The target was the Ysc84 actin-binding domain-containing protein from Caulobacter sp. Root655.

Target sequence: MEGKLPDEKIDRAVKTMESWATSWPCDGEIGAVFFTATVNLHATVNGVPLKFFGNAGGIFGLGGDKIGGVLFSDNILALFFNTKTFEYHGFPHYTGVVFFDDDFNVLGHFEGDGIGLAGGLGGGLGGWNWDG

Starting minibinder: MSKYIMDRPSDEYIEKQVDELGEQVDEFVKFAKEEGDPFLEETAEFVKLAYKFLKRLYESRKKR

Predicted starting complex, target first:
């Protein structure tokens, strides 16, 4: 999946993310065991509680962490209905999560901070849901 | 209730952390090759591509 991300799709994704101006507060948690991690995020968008859950493979530490920050997207309906995969990257005081559909179009991203889990890079499958 | 106000680290700090993460990726790739474990080698290929994405994302955001 991530092994099929050619340069042109990477460039398009980065360019799309630079255009987003709409955002919401968002928090969650990460749990990691060396080469795997779980990511949970929560945001209330226009009065609607949304929850993200994803499983990642990659390079991670051991432990859990709470994270808090901001969810960005100019098309929240696409983010909600079409998210299939995600990319995670983190280091002390900075966590990023980028959300993709099944064609690697970027639908939104999360930026935040946390404590405890120092560093990580990976990605996997995940999605957004209402009220769990 | 968790309330967290995001204070961004400096661009210099982020650049350093991204570079250090790249070194960890290189070390993991070497480790996976030395172990010969198929899952570790597959994970290493995936992580290299994820790092390429992160590097481009950071370079694009740094442009001012």
């Amino acid at each position: 999946m991530e092994g099929k991300l050619p340069d042109e799709k990477i460039d398009r994704a980065v360019k799309t993310m630079e255009s987003w101006a709409t955002s919401w507060p968002c928090d969650g948690e990460i749990g990691a065991v060396f080469f795997t991690a779980t990511v949970n995020l929560h945001a209330t968008v226009n009065g609607v509680p949304l929850k993200f859950f994803g499983n990642a493979g990659g390079i991670f530490g051991l432990g859990g962490d709470k994270i808090g920050g901001v969810l960005f997207s100019d098309n929240i309906l696409a983010l909600f209905f079409n998210t299939k995969t995600f990319e995670y990257h983190g280091f002390p005081h900075y966590t990023g999560v980028v959300f993709f559909d099944d064609d690697f179009n970027v639908l939104g991203h999360f930026e935040g901070d946390g404590i405890g889990l120092a560093g990580g890079l990976g990605g996997g499958l995940g999605g957004w849901n209402w009220d769990g | 209730m968790s309330k967290y106000i995001m204070d961004r680290p400096s661009d210099e700090y982020i650049e350093k952390q991204v570079d250090e993460l790249g070194e960890q990726v290189d070390e993991f790739v070497k480790f996976a090759k030395e172990e010969g474990d198929p899952f570790l080698e597959e994970t290493a290929e995936f992580v290299k591509l994820a790092y390429k994405f992160l590097k481009r994302l950071y370079e694009s955001r740094k442009k001012r």

Every structure and every effect on binding described here was computed, not measured.

## Mutant 1: F53N

F53N left predicted binding about the same. Phe53, in the binder's second helix, had rested against target Ile10, Glu87, Val98 and Phe100. Asn53 reached only Glu87, but hydrogen-bonded to it, which may have offset the lost hydrophobic contact. Binder Arg61 also lost its hydrogen bond to target Tyr94. The starting design remained the parent.

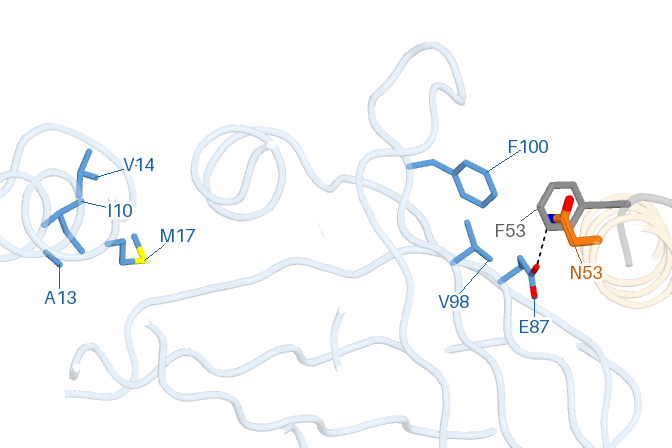
F53N, with the old side chain in gray, the new one in orange, and target residues including Ile10, Glu87, Val98 and Phe100 in blue. Dashes in these pictures mark polar contacts in a single prediction; the description keeps to bonds found in a majority of the models.

## Mutant 2: K52R

With K52R, the design came out far ahead in the prediction. Lys52, in helix 2, had formed a salt bridge with target Asp7 and lain against Ile10. Arg52 did both and added a hydrogen bond to the backbone of target Leu5, plausibly because its broad guanidinium group can serve several partners at once.

The pose also shifted, so the gain may not have been purely local. Binder Thr43, Glu45 and Phe46 picked up target Gly57, Met1 and Gly124, respectively, while binder Leu40 left target Phe35. This mutant became the parent.

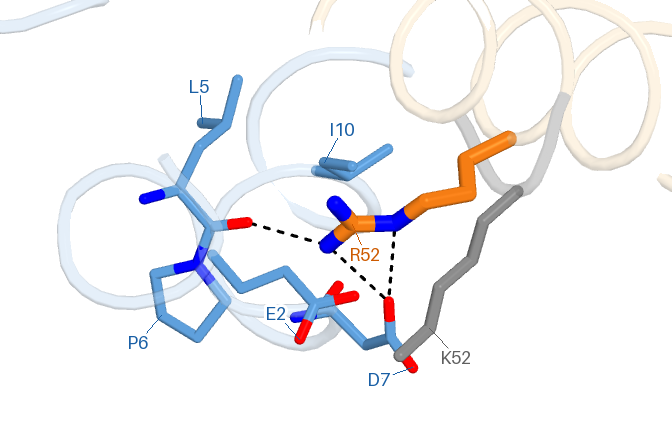
K52R beside target Leu5, Asp7 and Ile10.

## Mutant 3: R52F/L54I

Predicted binding was much weaker for R52F/L54I. Phe52 still touched target Ile10 but could make neither the salt bridge to Asp7 nor the hydrogen bond to Leu5. Further along helix 2, Ile54 kept leucine's contacts with target His89 and Phe91 and added Tyr94. Losing the polar links seemed the likelier cause, although the edits were not separated. Neither was kept.

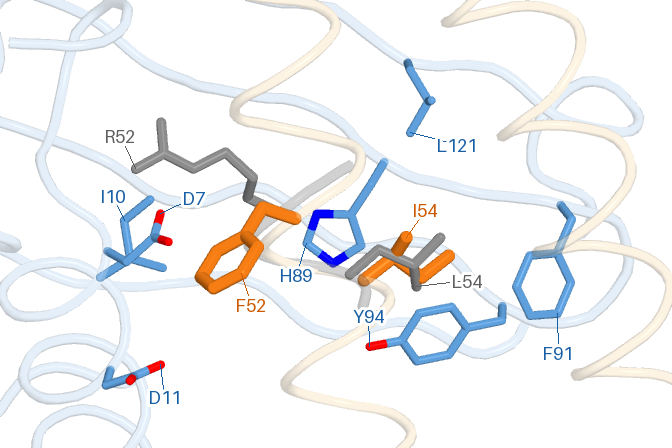
R52F/L54I among target Asp7, Ile10, His89, Phe91 and Tyr94.

## Mutant 4: K3Y/L21W

K3Y/L21W came out behind the parent in the prediction. In the binder's N-terminal loop, Lys3 had lain against target Phe72, whereas Tyr3 only grazed Gly69 and Val70. In helix 1, Trp21 kept leucine's contact with target Leu121 and spread onto Ile59, Gly119 and Gly120. The wider footprint did not bring a net gain, and either edit could have been responsible. Both were dropped.

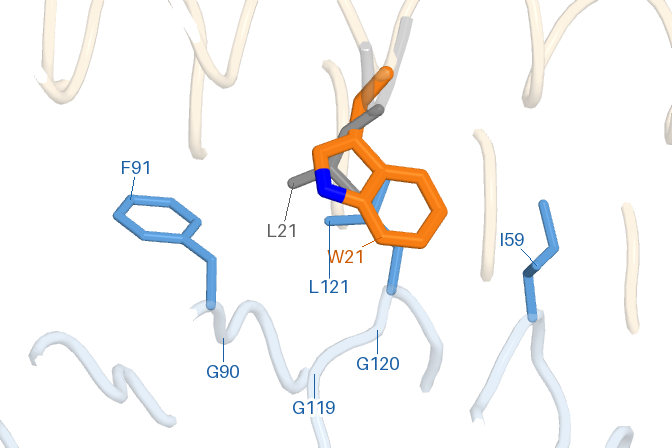
L21W near target Ile59, Gly119, Gly120 and Leu121.

## Mutant 5: M6P/E45M

The pair M6P/E45M weakened predicted binding. Binder Met6, in the N-terminal loop, had touched target Tyr94, and binder Glu45, in helix 2, had touched target Met1. Neither replacement held a consistent contact. Proline may also have restricted the loop's shape, but its share of the loss was not isolated. The parent was unchanged.

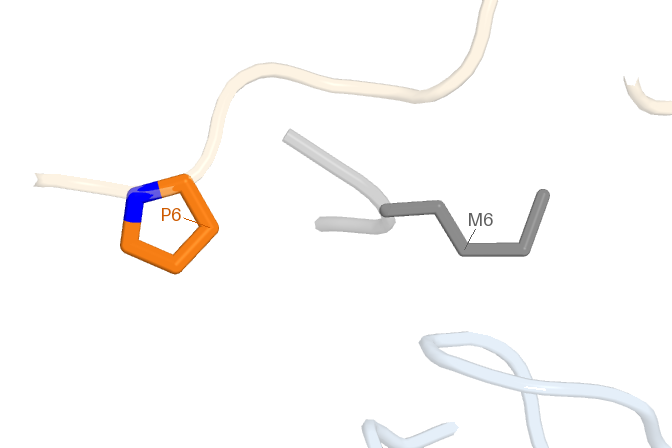
M6P, with the old binder overlaid on the new pose and no target residue near enough to draw.

## Mutant 6: E45R/L49F

E45R/L49F fell far behind in the prediction. Arg45 lost the contact with target Met1. One helical turn away, Leu49 had nestled among target Met1, Leu5, Glu87 and Phe100, and Phe49 traded Met1 for Ile10. Binder Phe53, Leu54 and Leu57 each lost some contact too, suggesting that the ring may have disturbed the seating of helix 2, though Arg45 could have contributed. The pair was discarded.

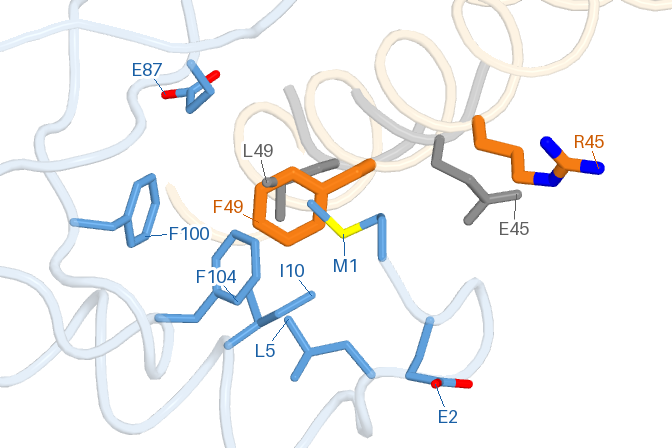
E45R/L49F with target Met1, Leu5, Ile10, Glu87 and Phe100.

## Mutant 7: L49D

On its own, L49D made predicted binding much weaker. Asp49 touched target Gly3 and Leu5 and hydrogen-bonded to the backbone of Lys4, but gave up leucine's contacts with Met1, Glu87 and Phe100. A carboxylate probably suited this largely hydrophobic site poorly, especially with acidic Glu87 nearby. Leu49 was retained.

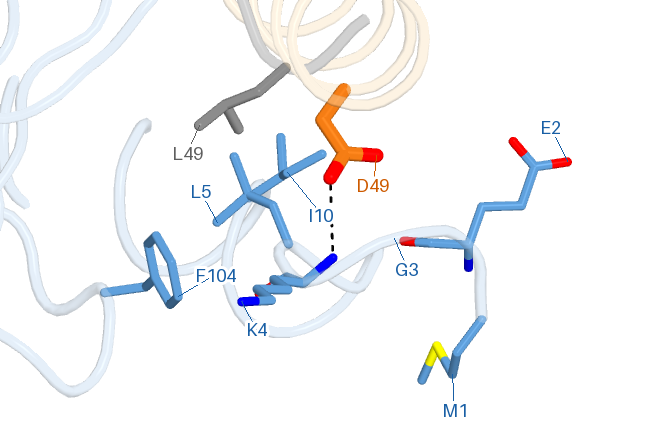
L49D alongside target Met1, Gly3, Lys4 and Leu5.

## Mutant 8: Y51R

The Y51R mutant came out behind in the prediction. Tyr51, in helix 2, had leaned on target Leu121, which Arg51 only brushed. A flat aromatic ring likely covered that leucine better than a flexible, charged side chain could. Tyr51 stayed.

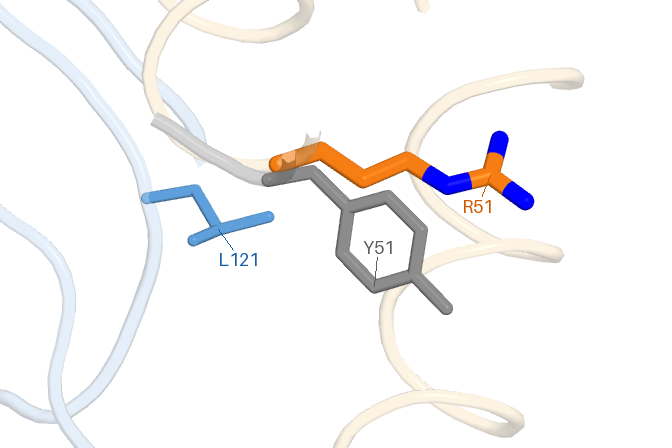
Y51R next to target Leu121.

## Mutant 9: R56K

R56K made little difference to predicted binding. Arg56, in helix 2, had formed salt bridges with target Asp7 and Asp11 and rested on Ile10. Lys56 kept Asp11 and Ile10 but let go of Asp7. That link may have been dispensable because binder Arg52 already paired with the same aspartate. The parent kept Arg56.

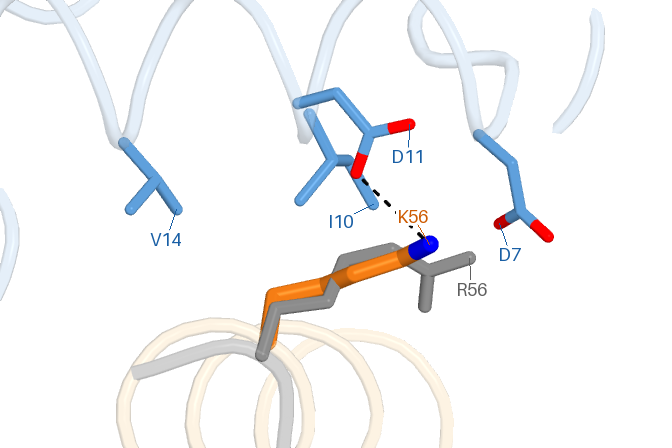
R56K facing target Asp7, Ile10 and Asp11.

## Mutant 10: F53E

F53E put the design far behind in the prediction. In this parent, Phe53 sat among target Ile10, Ala13, Val14, Met17, Glu87, Val98, Phe100 and Val106. The mutant could not be placed reliably on the target, so no new contacts could be read. Neutral asparagine had been tolerated in the starting design, which suggested that the trouble lay less in losing the ring than in bringing a negative charge into a hydrophobic pocket beside Glu87. The edit was dropped.

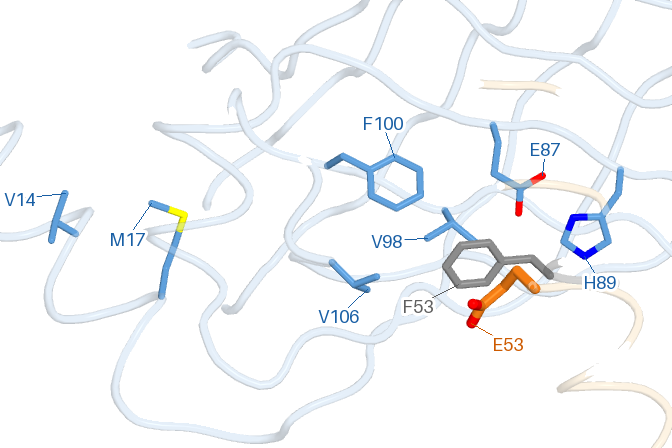
F53E with target Val14, Met17, Glu87, Val98, Phe100 and Val106.

## Mutant 11: A50Y

Predicted binding was weaker with A50Y. Ala50, in helix 2, had fitted against target Glu87, Leu121 and Gly122. Tyr50 exchanged Leu121 for Gly123, and the pose shifted: binder Tyr13 and Ile14 left target Phe91, while binder Val18 moved onto it. The ring probably needed more room than the original pose allowed. Ala50 was kept.

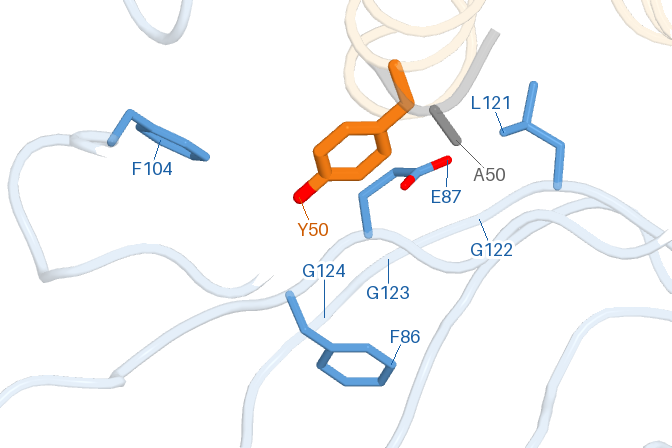
A50Y against target Glu87, Leu121, Gly122 and Gly123.

## Mutant 12: S2G

After S2G, predicted binding was essentially unchanged. Ser2, near the tip of the binder's N-terminal loop, had only skimmed target Phe72, and Gly2 made no lasting contact. There seemed to have been little to lose. The edit was not carried forward.

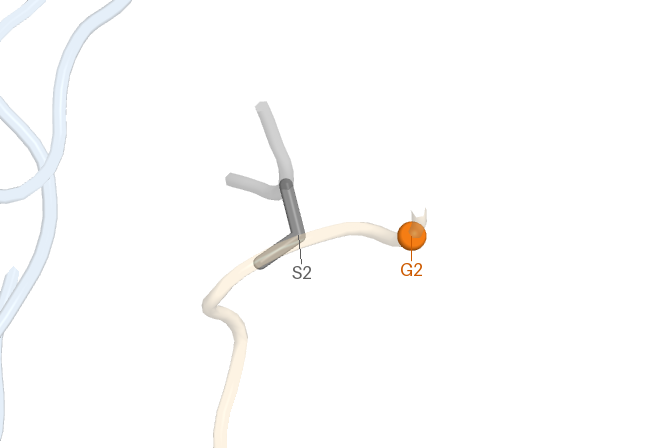
S2G, with the old binder superimposed on the new pose and no target residue within drawing range.

## Mutant 13: R52Y/R56E

R52Y/R56E came out behind in the prediction. Tyr52 touched target Asp7 and Ile10 and hydrogen-bonded to Asp11, but lacked arginine's salt bridge and its bond to the Leu5 backbone. Glu56 replaced the salt bridges to Asp7 and Asp11 with a negative charge close to Asp11. Together the edits removed the positive charges facing this acidic helix, a likely reason for the loss. Both arginines stayed.

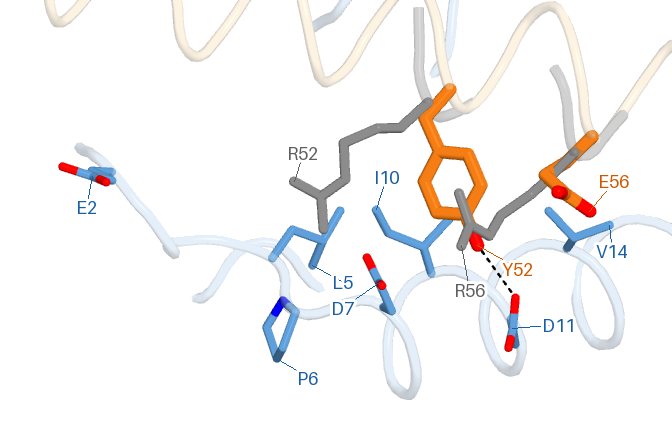
R52Y/R56E opposite target Leu5, Asp7, Ile10 and Asp11.

## Mutant 14: A50L

A50L gave much weaker predicted binding. Leu50 touched the same target residues as alanine, Glu87, Leu121 and Gly122, but binder Thr43, Glu45 and Leu49 lost target Gly57, Met1 and Phe100, respectively. As with tyrosine, extra bulk probably kept helix 2 from lying close. The contacts did not explain why leucine cost more than the larger tyrosine. The parent stood.

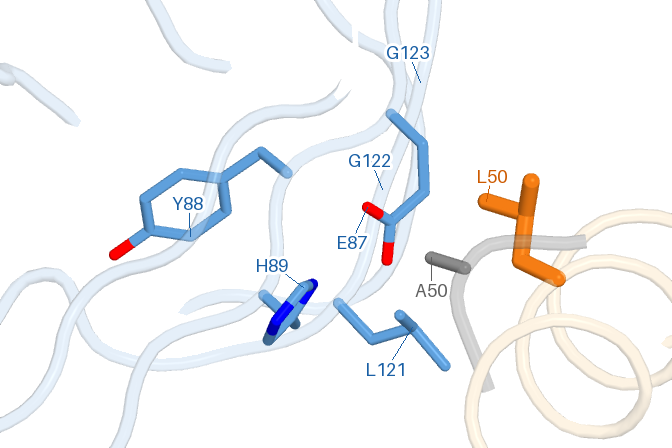
A50L beside target Glu87, Leu121 and Gly122.

## Mutant 15: S2P/K48I

S2P/K48I came out far ahead in the prediction. Pro2 gave up serine's faint contact with target Phe72, and position 48, in helix 2, had no stable target contact as either lysine or isoleucine. The gains appeared elsewhere in the N-terminal loop: binder Lys3 hydrogen-bonded to the backbone of target Trp20, and the backbone of binder Ile5 hydrogen-bonded to target Glu111. Binder Phe53 lost target Val14.

Proline may have stiffened the loop in a useful shape, which flexible glycine would not have done, but an indirect effect of Ile48 was also possible. Both edits passed into the new parent.

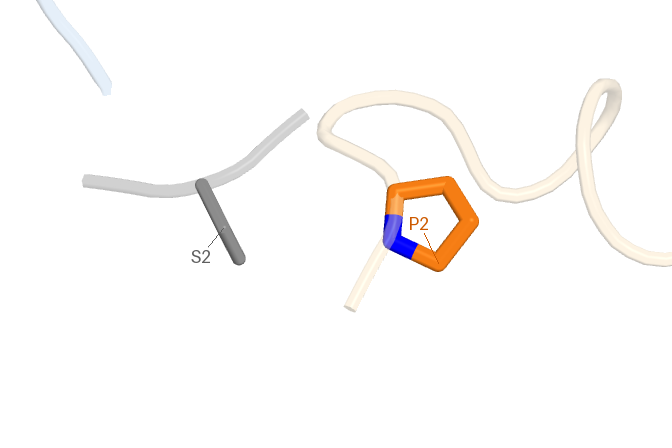
S2P, with the old binder laid over the new pose and no target residue close enough to show.

## Mutant 16: F46Q/S60D

With F46Q/S60D, both in helix 2, predicted binding was weaker. Phe46 had covered target Met1, Gly123 and Gly124, while Gln46 reached only Gly123. Ser60 had hydrogen-bonded to target Glu18; Asp60 touched Val14 and placed a like charge near that glutamate. Binder Ile5 also lost its hold on target Glu111 and Gly112. Reduced packing and repulsion could each have contributed, and neither edit was kept.

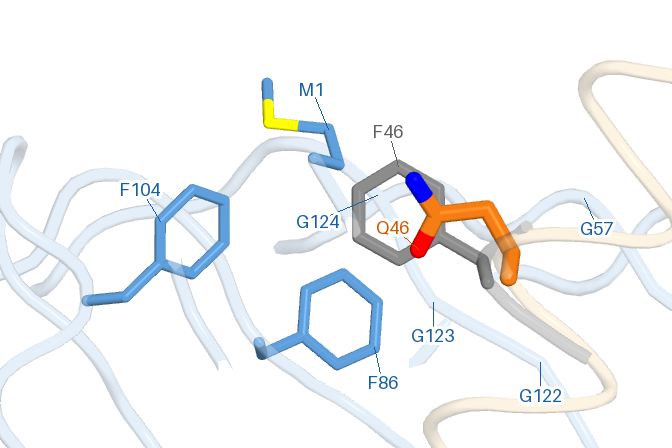
F46Q near target Met1, Gly123 and Gly124.

## Mutant 17: Y4M/F53L

Y4M/F53L finished behind the parent in the prediction. In the N-terminal loop, Tyr4 had rested on target Phe72 and Glu111, but Met4 found no steady partner, and binder Lys3 lost its bond to target Trp20. Leu53 kept target Ile10, Glu87 and Phe100 while losing Ala13, Met17, Val98 and Val106. Given the earlier tolerance for asparagine, the smaller residue at 53 could not be assumed to be the cause, and a loosened loop may have mattered as much. Both edits were dropped.

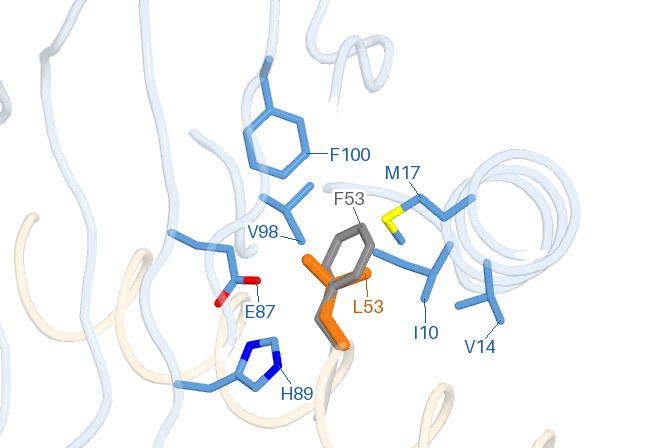
F53L among target Ile10, Met17, Glu87, Val98 and Phe100.

## The final design and what the predictions favored

The best design overall was mutant 15, which carried S2P/K48I/K52R. Its predicted binding was much stronger than that of the starting design, and its interface was modelled with confidence.

Final minibinder: MPKYIMDRPSDEYIEKQVDELGEQVDEFVKFAKEEGDPFLEETAEFVILAYRFLKRLYESRKKR

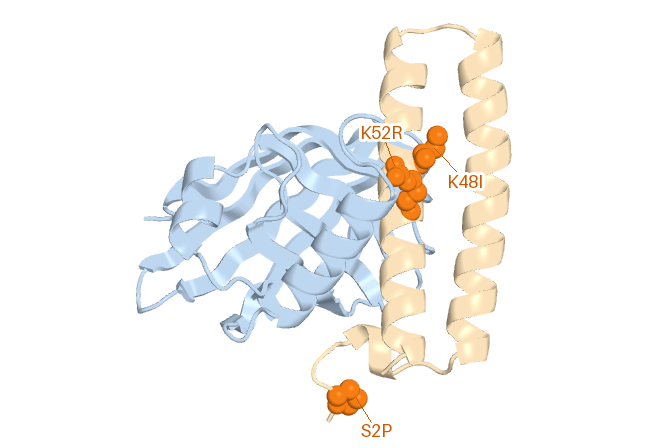
The final complex, with the target in pale blue, the binder in pale orange and the side chains that differ from the start as orange spheres.

Binder helix 2 carried most of the interface. Opposite target Asp7 and Asp11, the predictions favored positive charge: arginine at 52, where it also reached the Leu5 backbone, and either arginine or lysine at 56. Beside these they favored hydrophobic Leu49 and Phe53 against the surface around target Phe100, although neutral asparagine was tolerated at 53 in the starting design. They also favored a small residue, alanine, at 50 against target Glu87, Leu121 and Gly122, and tyrosine at 51 over Leu121. Phe46 and Ser60 were supported only as a pair.

Helix 1 laid Tyr13, Ile14 and Gln17 against target Phe91 and Phe28 against target Phe35 and Ile59, but these positions were never varied. The N-terminal loop added contacts through binder residues 3 to 6, with its hydrogen bonds to target Trp20 and Glu111 appearing when Pro2 and Ile48 arrived together.

The predictions disfavored acidic side chains at 49 and 53, bulk at 50 and arginine at 51. Less certainly, because the edits came in pairs, they disfavored aromatics at 49 and 52, acids at 56 and 60, and replacements that pulled loop residues 3, 4 or 6 away from the target.